A nanobody against a bacterial Mutator family transposase

The starting design is a nanobody that sits against a helical surface of a bacterial Mutator family transposase, touching it with all three of its CDR loops. The structures and binding changes described here are predictions from a computational model, not measurements.

The target sequence, which may be one domain of the protein: MQLCIVHQIRNSIKYVASKNQKEFLKDLKLVYQASTKEIAESELIRLNEKWGSKYLLVLKSWQNKWDNLSLFFKYPPA

The starting nanobody: QVQLVESGGGLVQVGGSLRLSCVVSGSTISVYNMGWYRQAPGKRREMVADIDFAGNTDYAGSVKGRFTISRDNAKKTSYLQMNNVKPEDTGVYYCRLSGGNDYWGQGTQVTVSS

Structure prediction before any mutation:
């Protein structure tokens, strides 16, 4: 897992209530472990539909850094 | 690489309507924010309308109620519907795509005449 994603996950969890952290992290994993950038983008939209009203700033942070966070899709799978 | 191409500009009479389009190539747009900015001669480029990746919109006070921004992610396109145009709407309109980096189009001229 790339270092920029690890830091982004840590920053995100700071703002997620402890009762929601397990479910939020499960949903977030679908984004950064997606097999393609297109699938990751679909999962980010779904994450926003579910959590965006509660954690707007978290979702905006992922969106505003998306070019950098999605760089790992630049390399083709083996 | 990523390119934004605006179209639909031209001459429009006061009170008339015009629809601008911005087509993106070299990237998807679905998780990107898009916007329209304008610049009149001798003035700074100003925000006109924004639409985020979730579809939420924001407008400059001077265009609110007259302009509508929309997006079609499948066509990689953003639209600006300009209704009831005024002389102060004259300028070069630029498309923006944002998601870490900012990408800008070359602009399309809109001229409002009486």
């Amino acid at each position: 897992m790339q270092l920029c994603i690890v830091h982004q996950i840590r920053n995100s969890i700071k703002y997620v209530a402890s009762k929601n952290q397990k479910e939020f992290l499960k949903d977030l994993k679908l984004v950064y472990q997606a097999s393609t950038k297109e699938i990751a983008e679909s999962e980010l939209i779904r994450l926003n539909e579910k959590w965006g009203s509660k954690y707007l700033l978290v979702l905006k942070s992922w969106q505003n850094k998306w070019d950098n966070l999605s760089l790992f899709f630049k390399y083709p799978p083996a | 690489q990523v390119q934004l191409v605006e179209s639909g500009g031209g001459l429009v009479q006061v009170g008339g309507s015009l629809r601008l389009s911005c087509v993106v190539s070299g990237s998807t747009i679905s998780v990107y924010n898009m916007g329209w900015y304008r610049q009149a001669p001798g003035k700074r480029r100003e925000m006109v309308a924004d639409i985020d990746f979730a579809g939420n919109t924001d407008y400059a006070g001077s265009v609110k109620g007259r302009f509508t921004i929309s997006r079609d992610n499948a066509k990689k396109t953003s639209y600006l519907q300009m209704n009831n145009v005024k002389p102060e709407d004259t300028g070069v309109y630029y498309c923006r795509l944002s998601g870490g980096n900012d990408y800008w189009g070359q602009g399309t001229q809109v001229t409002v005449s009486s």

Numbering runs sequentially along each chain and follows no antibody scheme. In CDR1, T28, Y32 and N33 hydrogen-bond to the target's E41, D67 and Q63 respectively, and V31 rests among the target's E41, L44, I45 and W66. In CDR2, F53 lies against target N48 and Q63. CDR3 reaches target Q63, N64, W66 and D67, largely through the backbone of S98, G99 and G100, while N101 and Y103 also hydrogen-bond to D67. Every swap is made in the nanobody, on the best design so far, and is judged against that design.

The first variant is S30E, in CDR1, where the serine only grazes target E41 and I45. The swap is expected to reduce affinity sharply. The model cannot place the variant with confidence, but a plausible cause is repulsion between the new glutamate and E41.

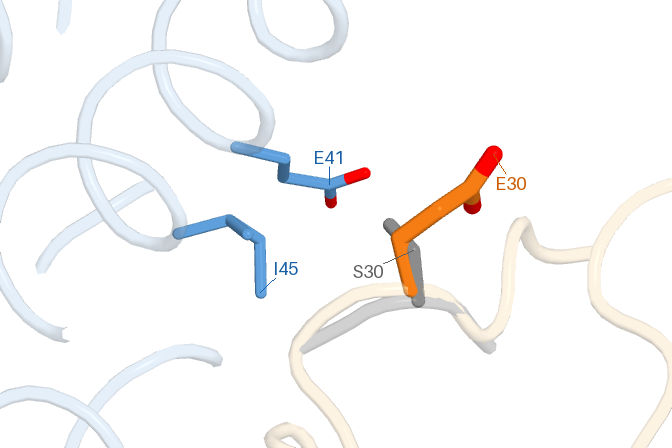
S30E is shown with the old side chain in gray, the new one in orange, and target E41 and I45 in blue. The close-ups each come from a single predicted structure, whose polar contacts are dashed; the description keeps to bonds found in a majority of the models.

Y103D replaces the CDR3 tyrosine that hydrogen-bonds to target D67. A large loss of affinity is expected, and no reliable binding pose emerges. Aspartate is much shorter than tyrosine and brings a negative charge toward an acidic residue, either of which could hurt.

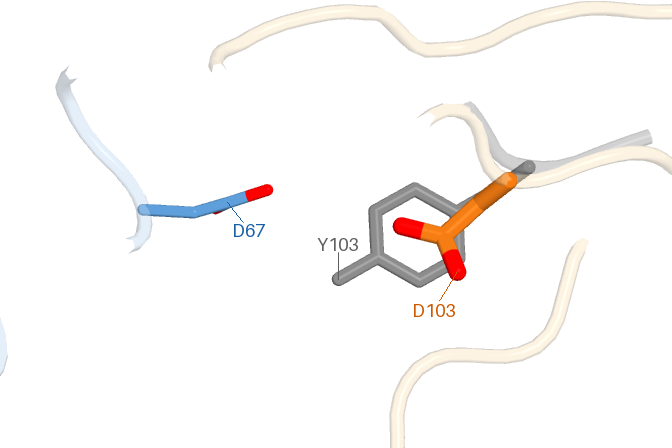
Y103D is shown beside target D67.

Y32N changes a CDR1 tyrosine that lies against target W66 and D67 and hydrogen-bonds to the latter. This is expected to reduce affinity greatly, and it leaves the complex uncertain. Asparagine can form hydrogen bonds, but it probably lacks the reach and the broad surface that the ring supplies.

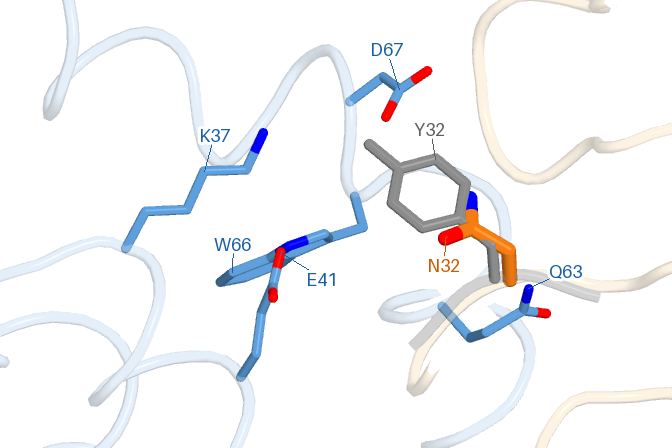
Y32N appears with target K37, E41, Q63, W66 and D67.

G99F alters a CDR3 glycine whose backbone hydrogen-bonds to the backbone of target W66 and D67. Predicted affinity falls steeply, with no dependable pose. Backbone pairing holds two chains close together, so there may be no room for a phenyl ring.

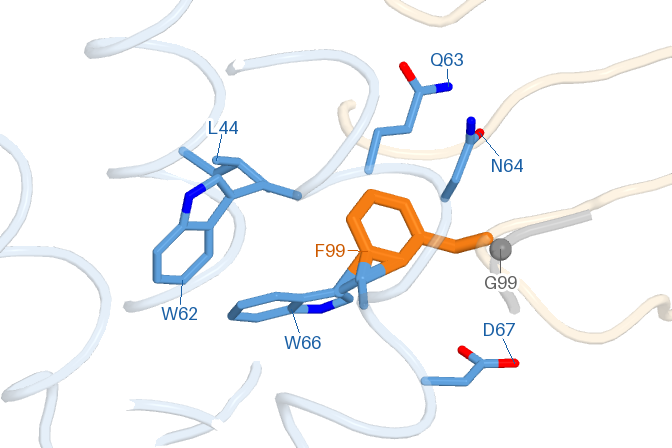
G99F is drawn among target L44, W62, Q63, N64, W66 and D67.

G99A changes the same glycine, with its backbone bonds to target W66 and D67. The swap is expected to enhance affinity. Alanine keeps those bonds, although the nanobody's Y32 stops packing against W66 and its Y103 loses the hydrogen bond to D67. The contacts do not explain the gain; perhaps a methyl group limits the loop's flexibility without crowding it. G99A is carried forward.

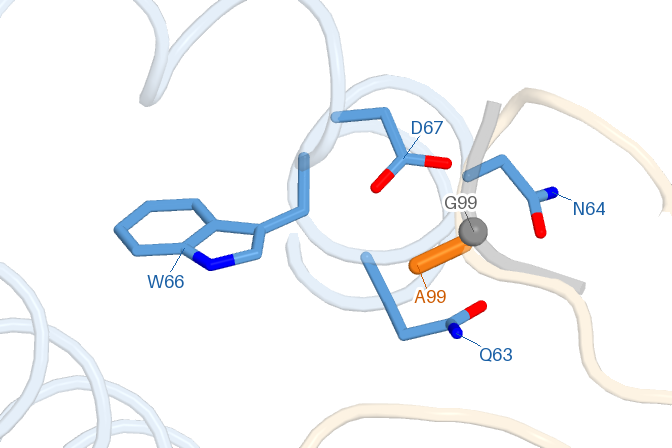
G99A is shown with target Q63, N64, W66 and D67.

Y103A removes the ring of a tyrosine that now only brushes target D67. It is expected to reduce affinity. The alanine makes no lasting contact with the target. Since little direct contact was there to lose, the larger side chain may help by supporting the shape of CDR3.

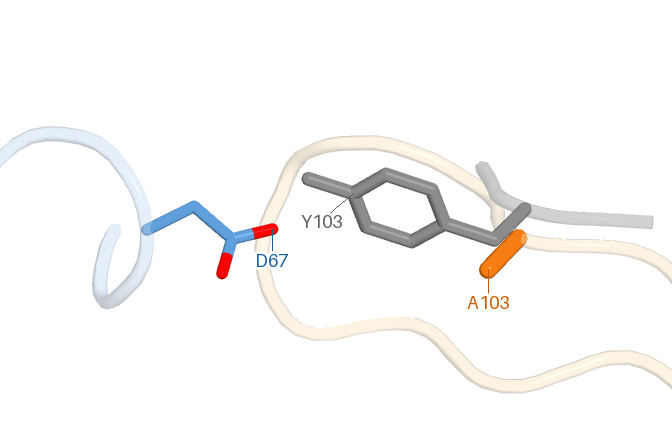
Y103A appears next to target D67.

In CDR2, F53H replaces a phenylalanine that in the best design so far rests on target I45, N48 and Q63. Affinity is expected to drop substantially, and the model finds no convincing placement. Histidine is aromatic but smaller and more polar, which probably suits the greasy side chain of I45 poorly.

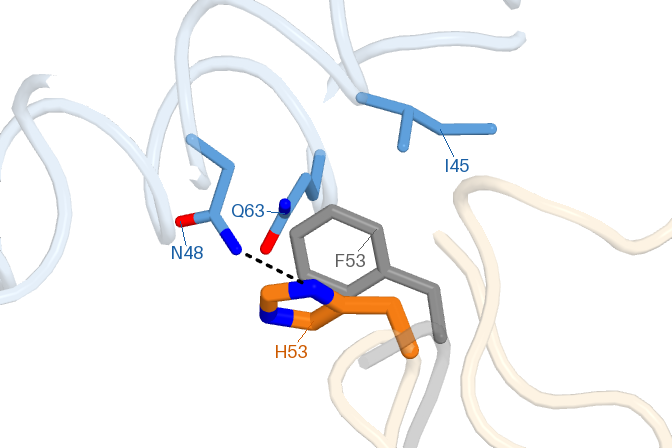
F53H is drawn with target I45, N48 and Q63.

Y32N comes up again, now alongside A99, where the tyrosine touches and hydrogen-bonds to target D67 but no longer leans on W66. Once more the swap is expected to reduce affinity greatly, with no trustworthy pose. This suggests that the tyrosine's value goes beyond its contact with W66.

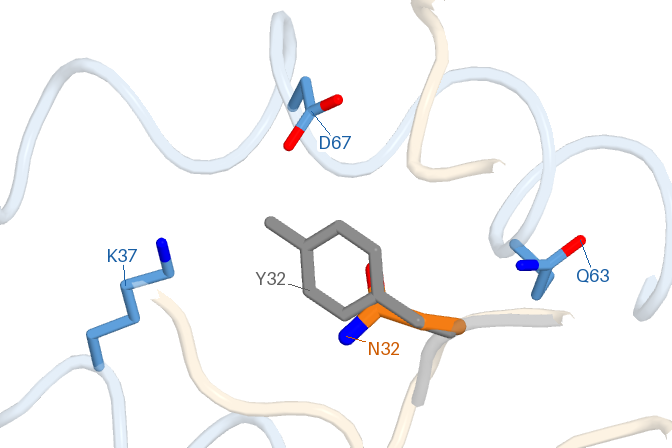
Y32N is overlaid on the earlier design's pose, with target K37, Q63 and D67.

S98E changes a CDR3 serine that makes a backbone hydrogen bond to target Q63. The predicted result is much weaker binding, and the variant's position is unresolved. Glutamate could in principle keep a backbone bond, so that contact does not explain the loss. A long, charged side chain may instead disturb the loop itself.

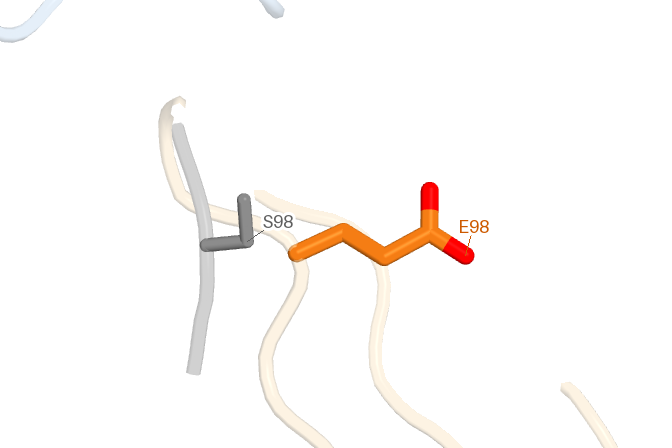
S98E is shown with no target residue near enough to be drawn.

G100F replaces the glycine whose backbone pairs with that of target N64. It is expected to reduce affinity severely, and it yields no reliable complex. Glycine can adopt backbone angles that other residues resist, so phenylalanine may distort the loop or simply be too large.

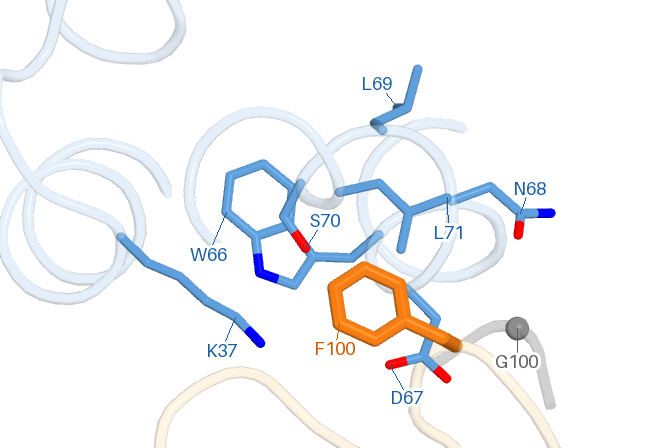
G100F is overlaid on the earlier design's pose, near target residues including K37, W66, D67 and N68.

A99Y returns to the position whose backbone pairs with target W66 and D67. A steep fall in affinity is expected. No pose is dependable, but the result echoes G99F and suggests that an aromatic ring does not fit where the chains run so close.

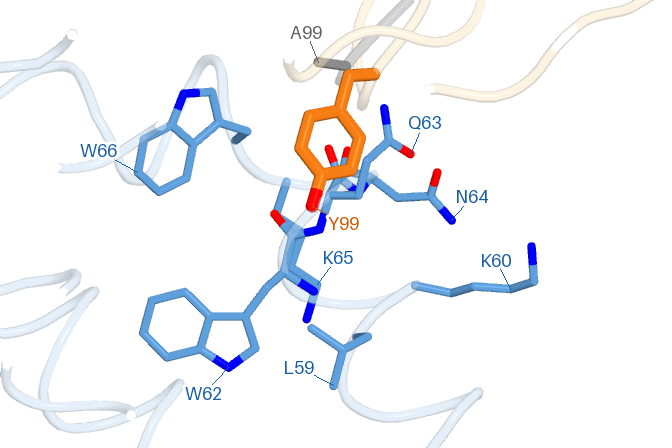
A99Y is overlaid on the earlier design's pose, with target L59, K60 and W62 through W66.

F53W changes the ring that lies on target I45, N48 and Q63. This variant is expected to enhance affinity. Tryptophan keeps those contacts and also reaches target L44 and L59. Its larger ring system probably covers more of the hydrophobic surface on these helices. The best design so far now carries G99A and F53W.

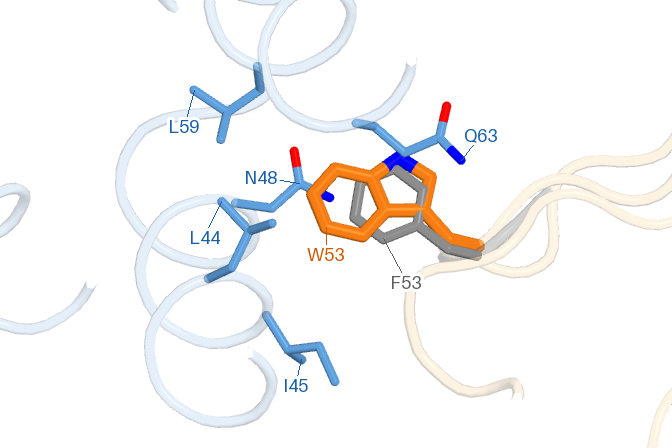
F53W is shown with target L44, I45, N48, L59 and Q63.

N33S shortens the CDR1 residue that hydrogen-bonds to target Q63. Predicted affinity goes down. Serine makes only glancing contact with Q63, probably because its hydroxyl cannot span the distance that the asparagine amide covers.

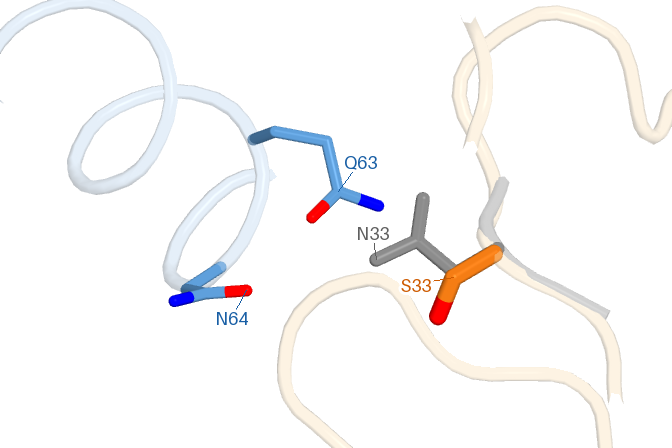
N33S appears with target Q63 and N64.

W53L replaces the tryptophan spread across target L44, I45, N48, L59 and Q63. The swap is expected to reduce affinity sharply. Leucine retains only the contact with Q63, and the rest of the interface shifts. The nanobody gains hydrogen bonds from S30 to target E41 and from N101 to target D67, plus a salt bridge from D52 to target K60. It loses the backbone bonds from S98 to target Q63 and from A99 to target W66. Hydrophobic character alone seems insufficient here, and the new polar contacts apparently cannot make up for a broad, flat ring and the lost backbone bonds.

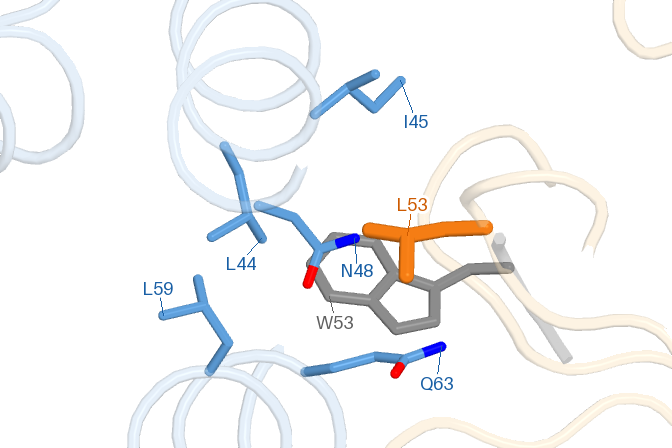
W53L is drawn with target L44, I45, N48, L59 and Q63.

Y103L changes the tyrosine that lightly touches target D67. Affinity is expected to stay about the same. Leucine has no persistent target contact, and the nanobody's Y32 and W53 lose their packing against target D67 and I45 respectively. Set beside the alanine and aspartate results, this suggests that uncharged bulk matters more here than a bond to D67. The tyrosine is kept.

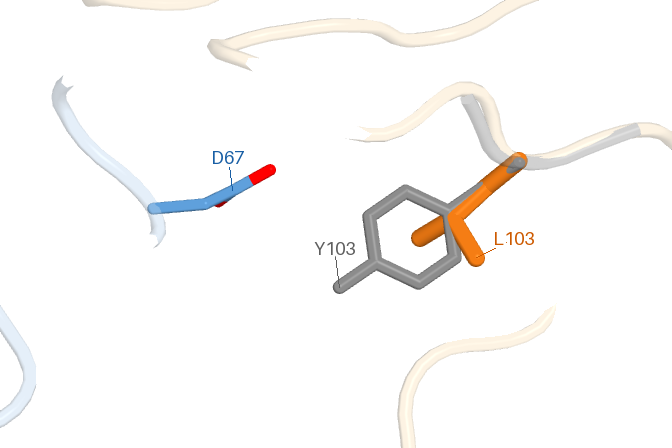
Y103L is shown near target D67.

A99G restores the original glycine in place of the alanine paired with the backbone of target W66 and D67. Essentially no change in affinity is expected. The backbone bonds persist, the nanobody's Y32 again rests on W66, and its Y103 regains the bond to D67. These contacts may offset whatever the methyl group offers, or alanine's earlier advantage may depend on the rest of the design, which now includes W53. A99 stays.

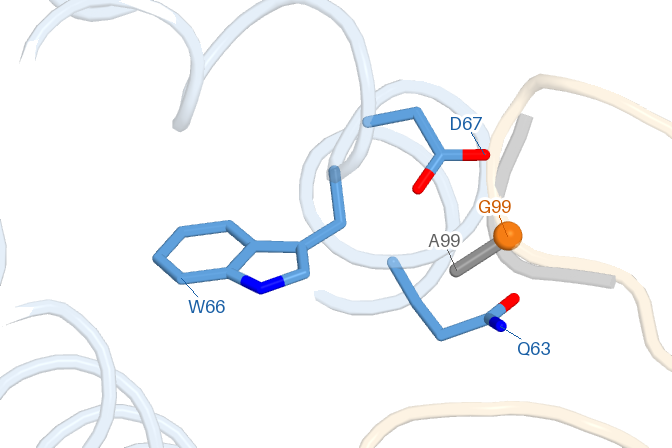
A99G appears with target Q63, W66 and D67.

V31F changes a CDR1 valine that now sits against target E41, I45 and W66 and makes a backbone hydrogen bond to Q63. The swap is expected to enhance affinity. Phenylalanine contacts target E41, L44, W62, Q63 and W66, with backbone bonds to both E41 and Q63. Nearby, the nanobody's T28 settles against target K37 and E38, and S30 gains a backbone bond to E41. In exchange, W53 gives up target L44 and L59, and N101 loses its backbone bond to target D67. The ring probably fills the hydrophobic space beside the target's tryptophans better than valine does, seating CDR1 more closely. V31F joins the best design so far.

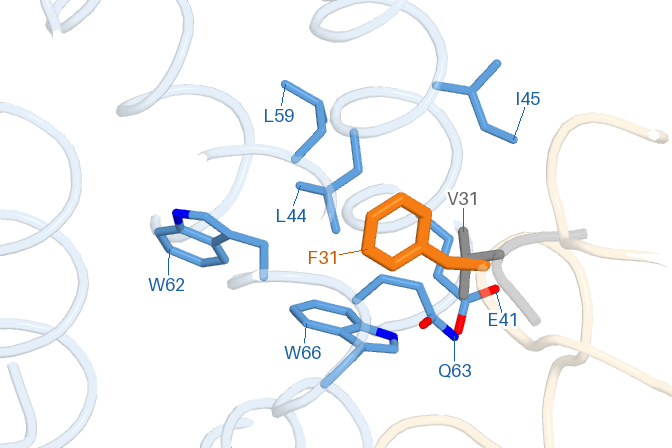
V31F is shown among target E41, L44, I45, L59, W62, Q63 and W66.

A99E replaces an alanine that now packs against target W66 and D67 as well as pairing with their backbone. Much lower affinity is expected, and the model cannot settle on a pose. Glutamate probably crowds the site as the aromatic residues seem to, while also bringing a negative charge close to D67.

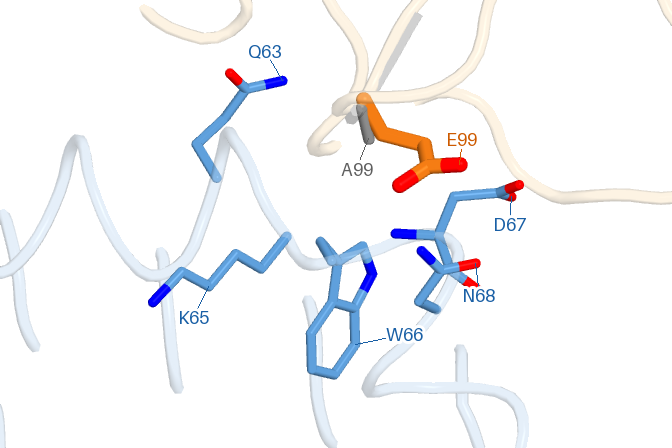
A99E is overlaid on the earlier design's pose, with target Q63, K65, W66, D67 and N68.

W53Q changes the tryptophan that now lies against target I45, N48 and Q63. It is expected to reduce affinity greatly, leaving no well-defined complex. Glutamine could in principle hydrogen-bond to the target's amides, but a flexible polar chain is probably a poor substitute for a ring that lies across them.

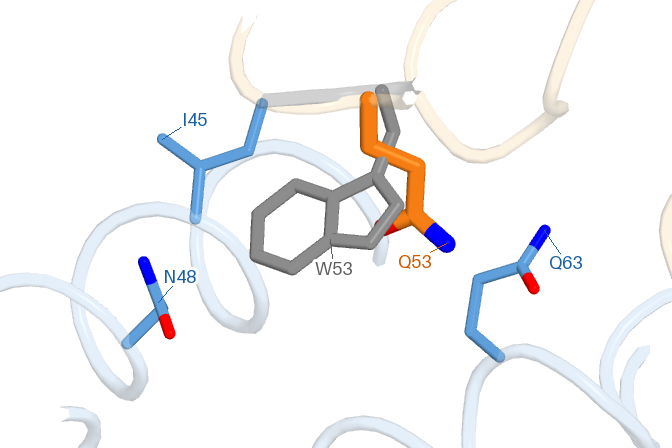
W53Q is overlaid on the earlier design's pose, with target I45, N48 and Q63.

The best design overall carries V31F, F53W and G99A. It is expected to bind far more strongly than the starting nanobody, and its interface is predicted with confidence.

Its sequence: QVQLVESGGGLVQVGGSLRLSCVVSGSTISFYNMGWYRQAPGKRREMVADIDWAGNTDYAGSVKGRFTISRDNAKKTSYLQMNNVKPEDTGVYYCRLSAGNDYWGQGTQVTVSS

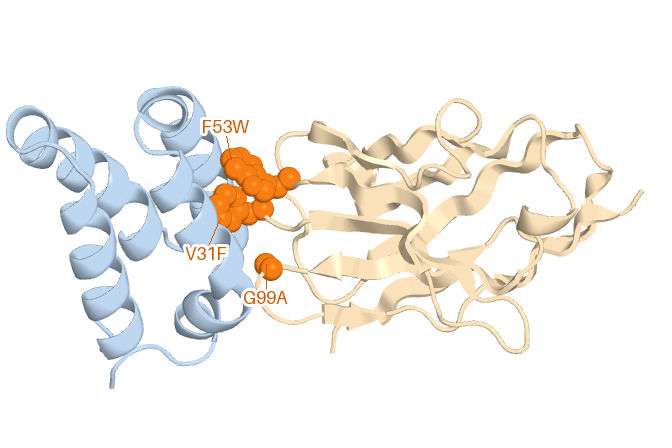
The whole final complex is shown with the target in pale blue, the nanobody in pale orange, and the side chains that differ from the start as orange spheres.

Against this target, the predictions favor aromatic side chains over the hydrophobic parts of the helices. Phenylalanine at nanobody position 31 meets target L44, W62 and W66, and tryptophan at 53 covers target I45, N48 and Q63. Phenylalanine serves less well at 53, and histidine, leucine and glutamine fare much worse. Around this core, the predictions favor side chains long enough to reach their hydrogen-bond partners: tyrosine at 32, which in the final design bonds to target K37 and D67, and asparagine at 33, which bonds to target Q63.

In CDR3, they favor small residues that let the backbone approach the target between Q63 and D67: serine at 98, alanine or glycine at 99, and glycine at 100. The nanobody's N101 bonds to target D67 and N68, though no variant tests it, and position 103 appears to need uncharged bulk, such as tyrosine or leucine. The predictions argue against aromatic rings at 99 or 100, and against acidic side chains at 30, 98, 99 or 103, on loops that face a surface already carrying the negative charges of target E41 and D67.